User: What is the starting design, and how does it sit on its target?

Model: It is a nanobody against a DUF3820 family protein from Fulvivirga, possibly one domain of it. Every structure and outcome here is a computed view of the interface, not a laboratory measurement.

Target: MDGIDMNKARQEMAELLEYRMPFGKYKGTKLMKLPVDYLVWFKQNGFPAGKLGRYLQIVLEFKG

Starting nanobody: QVQLQESGGGLVQAGGSLRLSCAASEHTSNLLAPGWFRQAPGKEREFVAAITWNGDDTYYADSVKGRFTISRDNAKRTQYLQMSSLKPEDTAVYYCAAWLAISLGGGFRLKRYWGQGTQVTVSS

In silico complex, binder last:
């Protein structure tokens, strides 16, 4: 894609890979370790707003 | 558009080892991670392993952790999956994958590309 800042994308990916679920059943678990079924539940019921929701969508795109 | 070519599949006895290779047709400036998926007959395709663009971070499905190792050679645009202690349940078509960053709105999203697959059969 024209205009994408790959340094920023790689930094965000690096942050995402260490990001931990801040609440719920999997509080403290790295997002990349979340079960696919749990991620699908967010897709079906709505992702949280903000960075967490965006990162959950990306993890599902990565693993799903 | 990048094209991915797998090689190295085949028939191997349980407990054996096999090394899969995947070459990319061209350099992609937006590559975030190469990786592998697999699909056994009658099952959905499942994530196996991924490695980040810089080679420092690796991720594995629980079912293969400790037995499979992903690596890559940036100069050759090639990634490898070393499979050891193979089990009959590892039998599947293995697909090379690449996750590329694309810009959508105020952030990045992933676009995933696939190879054509290579058959791995583990006999008991």
């Amino acid at each position: 894609m024209d205009g994408i800042d790959m340094n920023k994308a790689r930094q965000e990916m690096a942050e995402l890979l260490e990001y931990r679920m801040p609440f719920g059943k999997y509080k403290g678990t790295k997002l990349m370790k979340l079960p696919v079924d749990y991620l699908v539940w967010f897709k079906q019921n709505g992702f949280p707003a903000g960075k967490l929701g965006r990162y959950l969508q990306i993890v599902l795109e990565f693993k799903g | 558009q990048v094209q991915l070519q797998e090689s190295g599949g085949g028939l191997v006895q349980a407990g054996g080892s096999l090394r899969l290779s995947c070459a990319a047709s061209e350099h992609t400036s937006n590559l975030l991670a190469p990786g592998w998926f697999r699909q056994a007959p009658g099952k959905e395709r499942e994530f196996v392993a991924a490695i980040t663009w810089n080679g420092d971070d690796t991720y594995y499905a629980d079912s293969v952790k400790g037995r499979f190792t992903i690596s890559r050679d940036n100069a050759k645009r090639t990634q490898y999956l070393q499979m050891s202690s193979l089990k009959p349940e590892d039998t599947a078509v293995y697909y090379c994958a690449a996750w590329l960053a694309i810009s959508l709105g105020g952030g990045f999203r992933l676009k995933r590309y696939w190879g054509q697959g290579t058959q791995v059969t583990v006999s008991s």

Numbering is sequential along each chain, not by an antibody scheme. The binder's CDR1 lies against the target's helical Met6, Ala9 and Arg10, and CDR2 meets Arg10 and Leu17. CDR3 reaches from the target's Ile4 and Glu12 across to Ile58, Glu61 and Phe62.

User: The binder's Ala101 touches the target's Met6, and Leu110 touches Ile58. Do tyrosine in place of Ala101 and histidine in place of Leu110 make it stick better?

Model: No, predicted binding worsens, and no reliable pose emerges. Added bulk at 101 or polarity at 110 may disturb these greasy contacts.

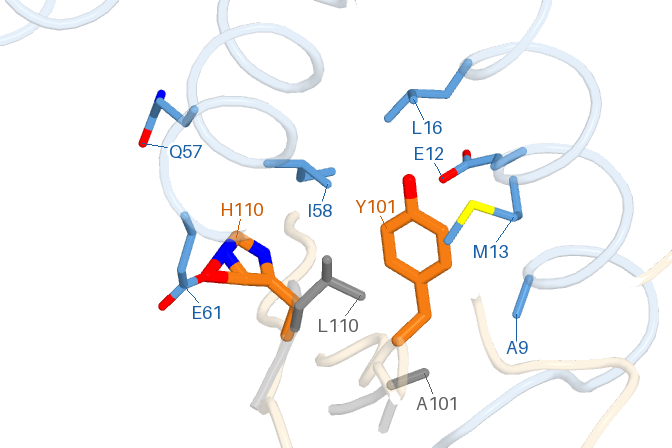
Tyrosine at 101 and histidine at 110 near Ala9, Met13 and Ile58, with old side chains gray, new ones orange and target residues blue. Dashes in these pictures mark polar contacts in a single prediction; the text counts only contacts that most of the models share.

User: What do glutamate in place of Leu32 and tyrosine in place of Arg109 do? Leu32 rests on the target's Met6, Ala9 and Arg10; Arg109 has no regular partner.

Model: They weaken predicted binding and leave the pose uncertain. A charge may be costly in Leu32's largely nonpolar spot, though either replacement could be responsible.

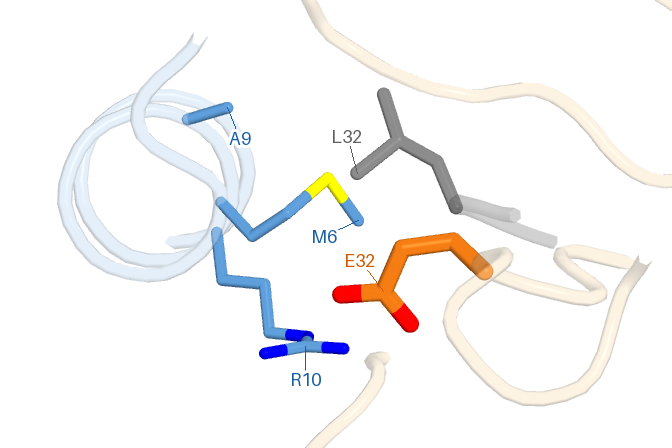
Glutamate at 32 with the target's Met6, Ala9 and Arg10.

User: Besides Leu32's contacts, Tyr59 touches the target's Leu17, and Phe108 touches Ala9 and Glu12. Is binding more or less avid with isoleucine in place of Leu32, arginine in place of Tyr59 and leucine in place of Phe108?

Model: Less avid, by prediction, with no dependable pose. Arginine beside nonpolar Leu17 is one suspect among the three.

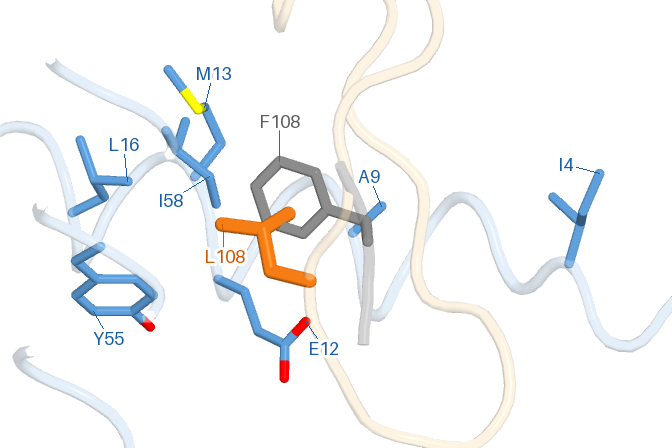
Leucine at 108 near the target's Ala9, Glu12 and Ile58.

User: Do leucine in place of Phe108, by the target's Ala9, and glutamate in place of Leu110, by Ile58, improve things?

Model: No, computed binding is worse and the placement unresolved. Glutamate plausibly suits neither the target's hydrophobic Ile58 nor its acidic Glu61.

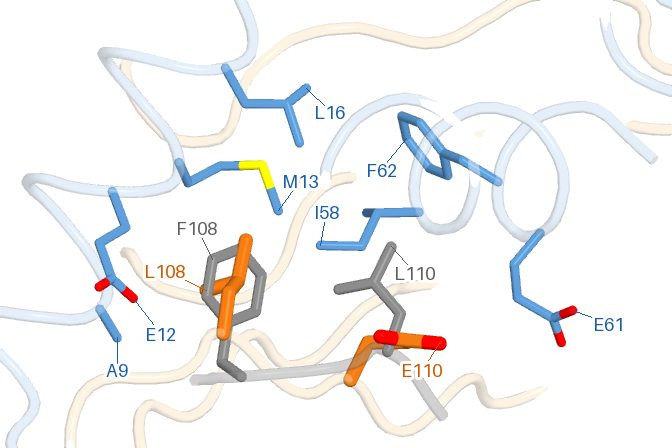
Leucine at 108 and glutamate at 110 near the target's Glu12, Ile58 and Glu61.

User: Ser29 grazes the target's Met6 and Arg10, and Leu31's backbone hydrogen-bonds to Arg10. What do aspartate in place of Ser29 and isoleucine in place of Leu31 do?

Model: Predicted binding holds steady. Asp29's backbone takes over the Arg10 bond as Ile31 lets go. The binder's Ala33 gains the target's Phe62 while Arg112 loses its bond there, so the trades may cancel. The starting design remains the incumbent.

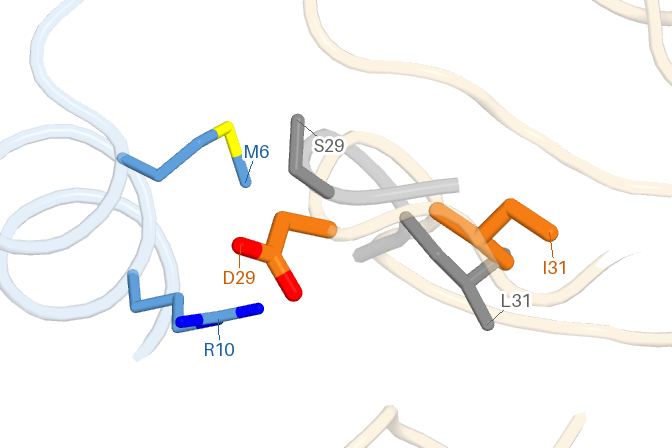
Aspartate at 29 and isoleucine at 31 with the target's Met6 and Arg10.

User: How avid is the binder with leucine in place of Phe108, which touches the target's Ala9 and Glu12, and serine in place of the unengaged Arg109?

Model: About equally avid in the prediction, so neither is kept. The pose shifts: Leu108 meets the target's Glu12, Met13 and Ile58, with a backbone hydrogen bond to Glu12, while Ser109 stays free. The binder's Thr52 takes over Leu17 from Tyr59, and Ala101 leaves Met6. This looks like rearrangement without net gain.

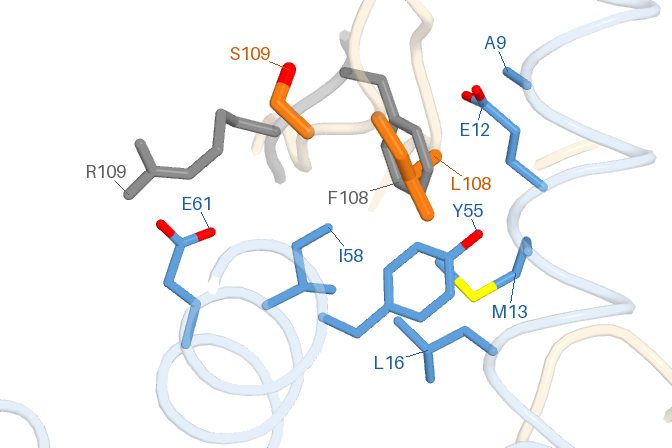
Leucine at 108 and serine at 109 near the target's Glu12, Met13 and Ile58.

User: Does isoleucine in place of Tyr59, which rests on the target's Leu17, make it stick better?

Model: Yes, predicted binding improves, making this the incumbent. Ile59 keeps Leu17, the binder's Asp57 joins it there, and Leu110 gains the target's Glu61. A compact hydrophobic side chain probably lets the surfaces settle closer.

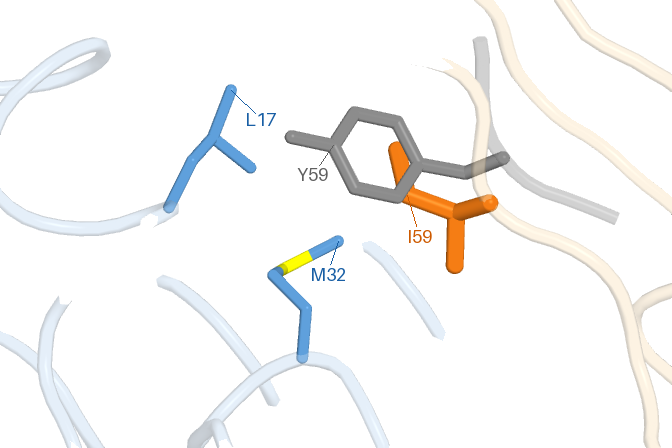
Isoleucine at 59 with the target's Leu17 and Met32.

User: Ala50 now touches the target's Phe62, and Leu110 touches Ile58, Glu61 and Phe62. What do tryptophan in place of Ala50 and phenylalanine in place of Leu110 do?

Model: They weaken modelled binding, and no trustworthy pose remains. Two larger rings may overcrowd the space around Phe62.

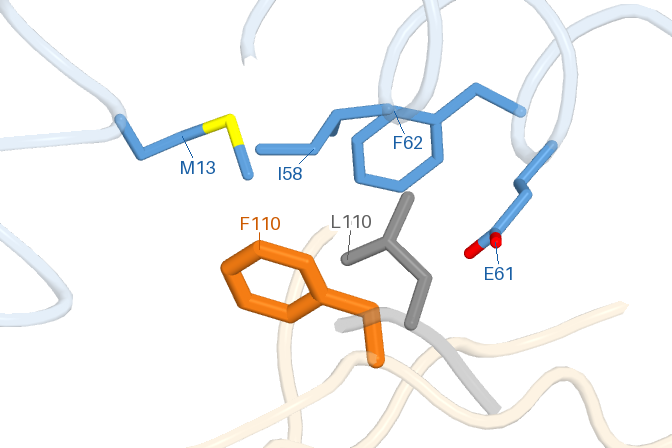
Phenylalanine at 110 near the target's Ile58, Glu61 and Phe62.

User: Leu32 touches the target's Ala9 and Arg10, Leu110 covers Ile58 and Phe62, and Arg112 hydrogen-bonds to the backbone of Phe62 and Gly64. How avid is binding with phenylalanine in place of Leu32, glycine in place of Leu110 and phenylalanine in place of Arg112?

Model: Far less avid, as predicted, with the pose undetermined. Glycine removes a packing side chain and phenylalanine cannot replace arginine's hydrogen bonds, so several losses may add up.

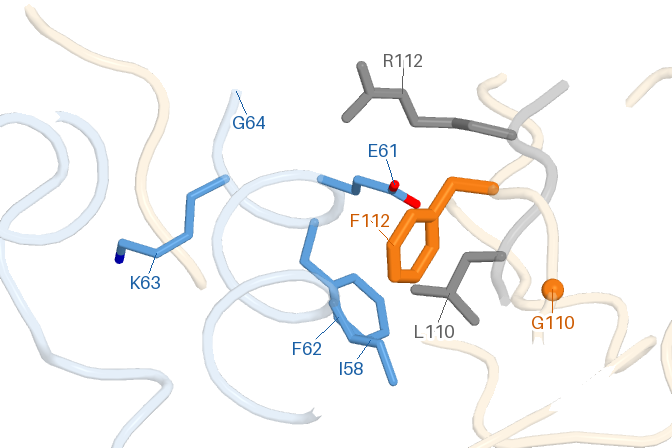
Glycine at 110 and phenylalanine at 112 near the target's Ile58, Phe62 and Gly64.

User: Ser103 touches the target's Ile4, and Arg112 holds those backbone bonds. Do leucine in place of Ser103 and methionine in place of Arg112 help?

Model: No, expected binding is much worse, without a credible pose. Methionine has length but no side-chain hydrogen-bond donor, a likely problem, though Leu103 may contribute.

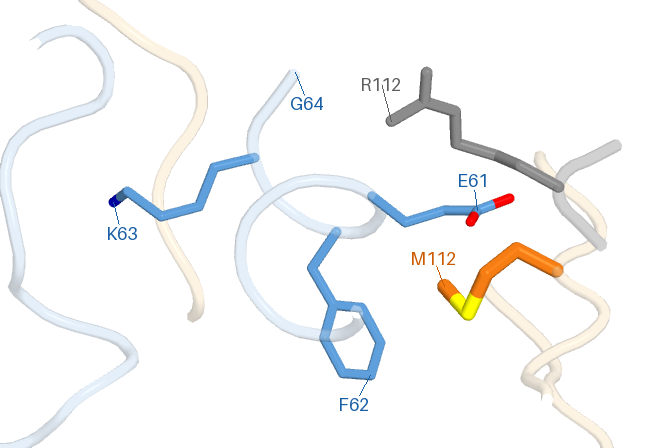
Methionine at 112 near the target's Glu61, Phe62 and Gly64.

User: What do isoleucine in place of Leu32, by the target's Ala9 and Arg10, and serine in place of Gly107, which has no steady partner, do?

Model: They greatly strengthen predicted binding, and both enter the incumbent. Ile32 only brushes the target's Met13 and Ser107 has no lasting contact, so contacts don't explain the gain. Both might favor useful loop shapes. Ile32 also appeared in an earlier losing step, so its companions seem to matter.

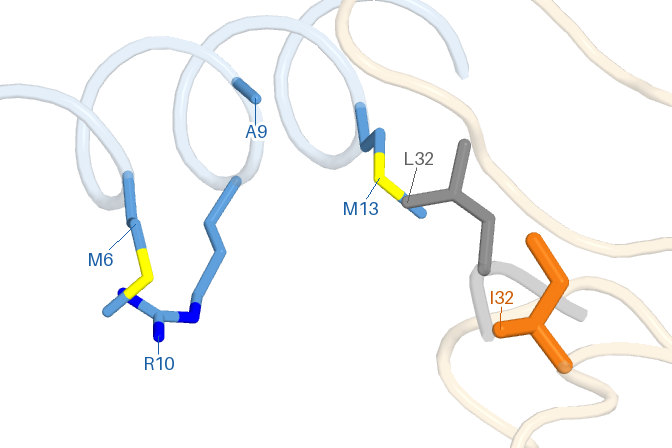
Isoleucine at 32 with the target's Met6, Ala9, Arg10 and Met13.

User: Neither Leu31 nor Leu104 now holds the target steadily. Is binding more or less avid with phenylalanine in place of Leu31 and glycine in place of Leu104?

Model: More avid, by prediction, and both are carried forward. Phe31's backbone hydrogen-bonds to the target's Arg10, Gly104 stays free, and the binder's Phe108 gains Ile4. Since the new bond uses backbone, the benefit may come from loop positioning.

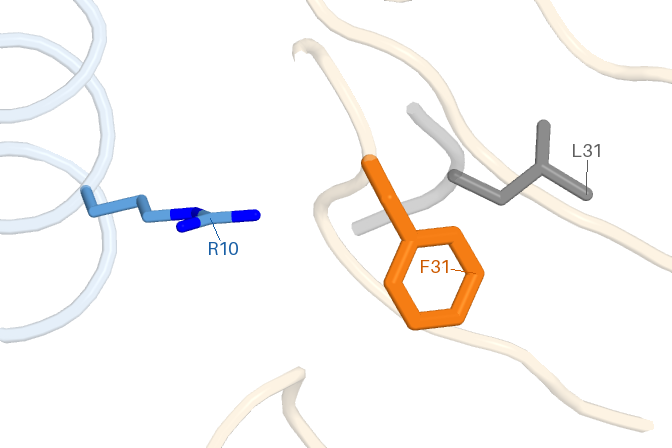
Phenylalanine at 31 beside the target's Arg10, with the old binder laid onto the new pose.

User: Pro34 has no steady contact, Ile102 skims the target's Asp2 and Ile4, and Arg112 bonds to the backbone of Glu61, Phe62 and Gly64. Do threonine in place of Pro34, valine in place of Ile102 and lysine in place of Arg112 make it stick better?

Model: Yes, computed binding improves, and all three join the incumbent. Lys112 keeps the bonds to Glu61 and Gly64, Val102 skims Ile4, and Thr34 stays free. The binder's Ile32 gains Arg10 and Ala33 gains Phe62, while Phe108 gives up Ile4 and Met13. Lysine preserves a charged donor and losing proline may relax CDR1, but the credit cannot be divided.

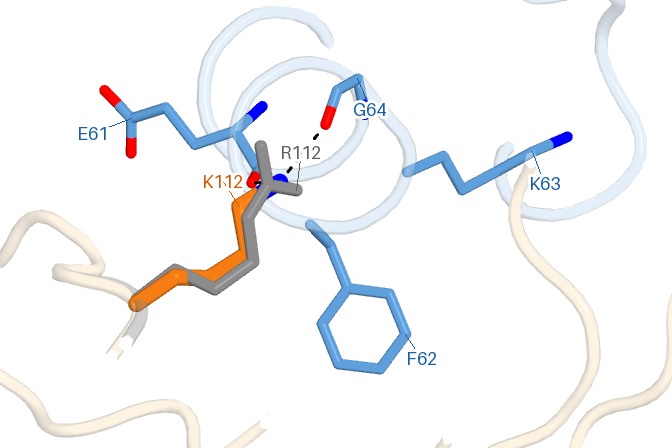
Lysine at 112 near the target's Glu61, Phe62 and Gly64.

User: Phe31 bonds to the target's Arg10, Phe108 touches Ala9, Glu12 and Ile58, and Lys112 bonds to Glu61 and Gly64. What do tyrosine in place of Phe31, leucine in place of Phe108 and tyrosine in place of Lys112 do?

Model: They sharply weaken predicted binding, leaving no convincing pose. Leu108 was tolerated once in another setting, so suspicion leans toward the lost charged donor at 112.

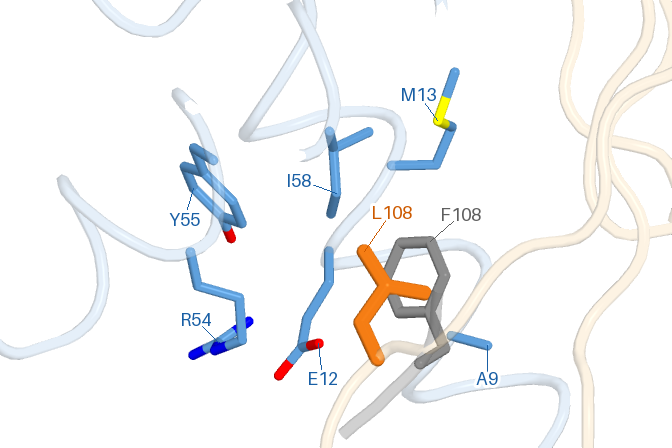
Leucine at 108 near the target's Ala9, Glu12 and Ile58.

User: From those same contacts, how avid is binding with tyrosine in place of Phe31 and histidine in place of Phe108?

Model: Less avid in the prediction. Tyr31 keeps the backbone bond to the target's Arg10 and Ile32 gains Ala9, but His108 retains only Ala9. The smaller, more polar ring probably bridges the target's helices less well.

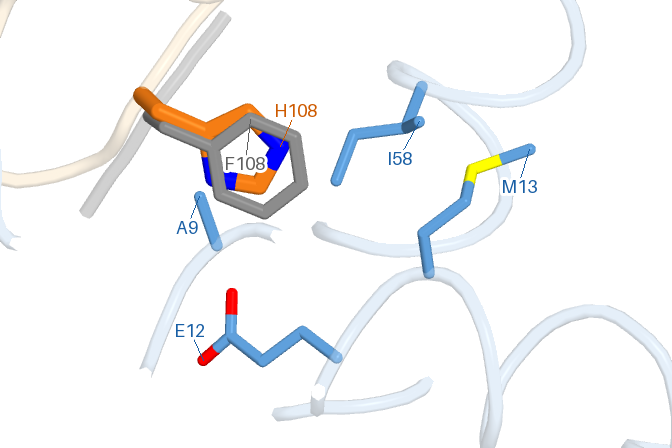
Histidine at 108 with the target's Ala9, Glu12, Met13 and Ile58.

User: Trp53 covers the target's Arg10 and Met13, Ser107 grazes Glu12, and Arg109 now touches Gln57 and forms a salt bridge with Glu61. Do leucine in place of Trp53, alanine in place of Ser107 and methionine in place of Arg109 help?

Model: No, predicted binding worsens. Leu53 loses hold of the target, Ala107 meets Arg54, and Met109 meets Arg54, Gln57 and Ile58. The new packing apparently cannot repay the missing ring, the salt bridge and lost hydrogen bonds to the target's Asp2 and Lys33.

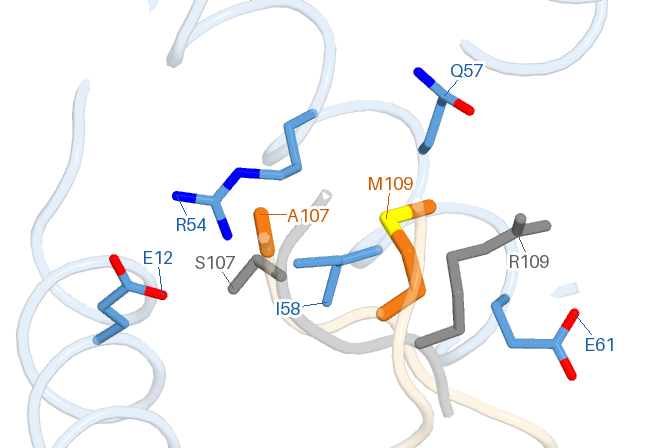
Alanine at 107 and methionine at 109 near the target's Arg54, Gln57 and Glu61.

User: What does tyrosine in place of Ile32, which nestles against the target's Met6, Arg10 and Met13, do?

Model: It greatly weakens modelled binding. Tyr32 touches Ala9, Arg10 and Met13 and hydrogen-bonds to Ala9's backbone. Yet the binder's Phe31, Ile59 and Tyr60 lose the target's Arg10, Leu17 and Lys33 respectively. The ring probably props the surfaces apart.

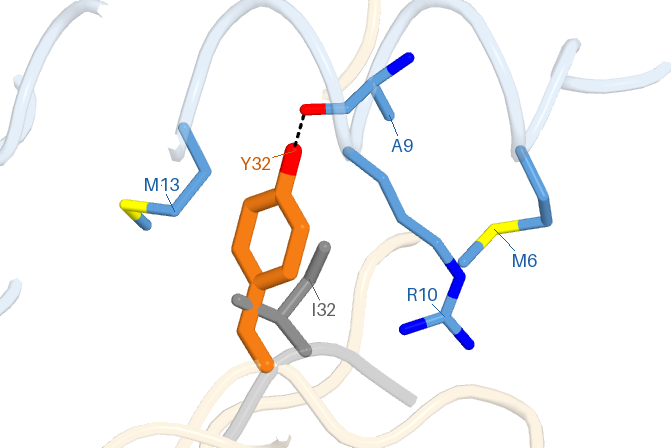
Tyrosine at 32 with the target's Met6, Ala9, Arg10 and Met13.

User: Ile59 touches the target's Leu17, and Ser103 hydrogen-bonds to Asp2's backbone. How avid is binding with tyrosine in place of Ile59 and proline in place of Ser103?

Model: Less avid, by prediction. Tyr59 touches the target's Leu17 and Met32, and Pro103 meets Ile4, but the Asp2 bond and the binder's Tyr60 bond to Lys33 disappear. This fits the earlier preference for isoleucine, though proline may share the blame.

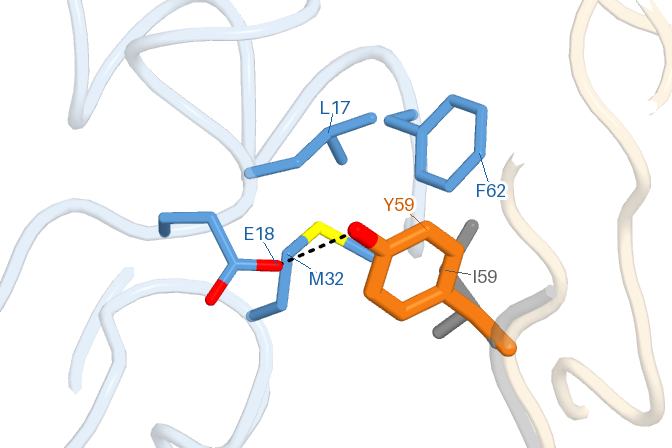
Tyrosine at 59 near the target's Leu17 and Met32.

User: Which design comes out best, and what does this target want?

Model: The incumbent, carrying Phe31, Ile32, Thr34, Ile59, Val102, Gly104, Ser107 and Lys112. Its modelled interface is confident, and it is predicted to bind far better than the start.

Final nanobody: QVQLQESGGGLVQAGGSLRLSCAASEHTSNFIATGWFRQAPGKEREFVAAITWNGDDTIYADSVKGRFTISRDNAKRTQYLQMSSLKPEDTAVYYCAAWLAVSGGGSFRLKKYWGQGTQVTVSS

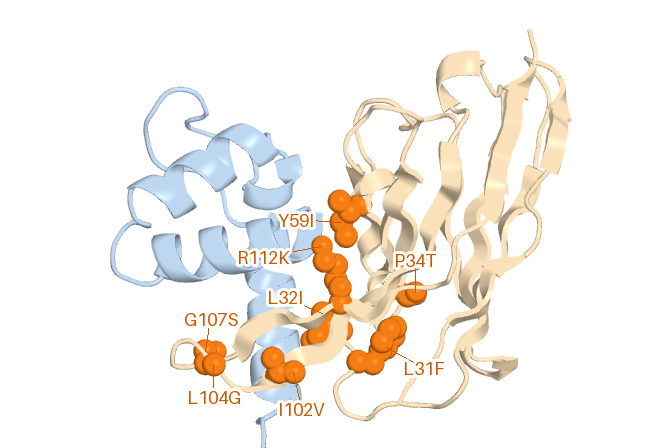
The final complex, with the target pale blue, the binder pale orange and side chains that differ from the start as orange spheres.

The predictions favor compact hydrophobic side chains at binder position 32, against the target's Met6, Arg10 and Met13, and at 59, against Leu17. They favor keeping the binder's Trp53 over Arg10 and Met13, Phe108 between Ala9 and Ile58, and Leu110 on Ile58 and Phe62. Around that packing they favor polar anchors: Ser103 to the target's Asp2, Arg109 to Glu61, and lysine or arginine at 112 to the target's terminal backbone.

The clearest thing to avoid is tyrosine at 32. On evidence from combined replacements only, the predictions also discourage acids at 32 or 110, larger rings crowding the target's Phe62, and uncharged side chains at 112.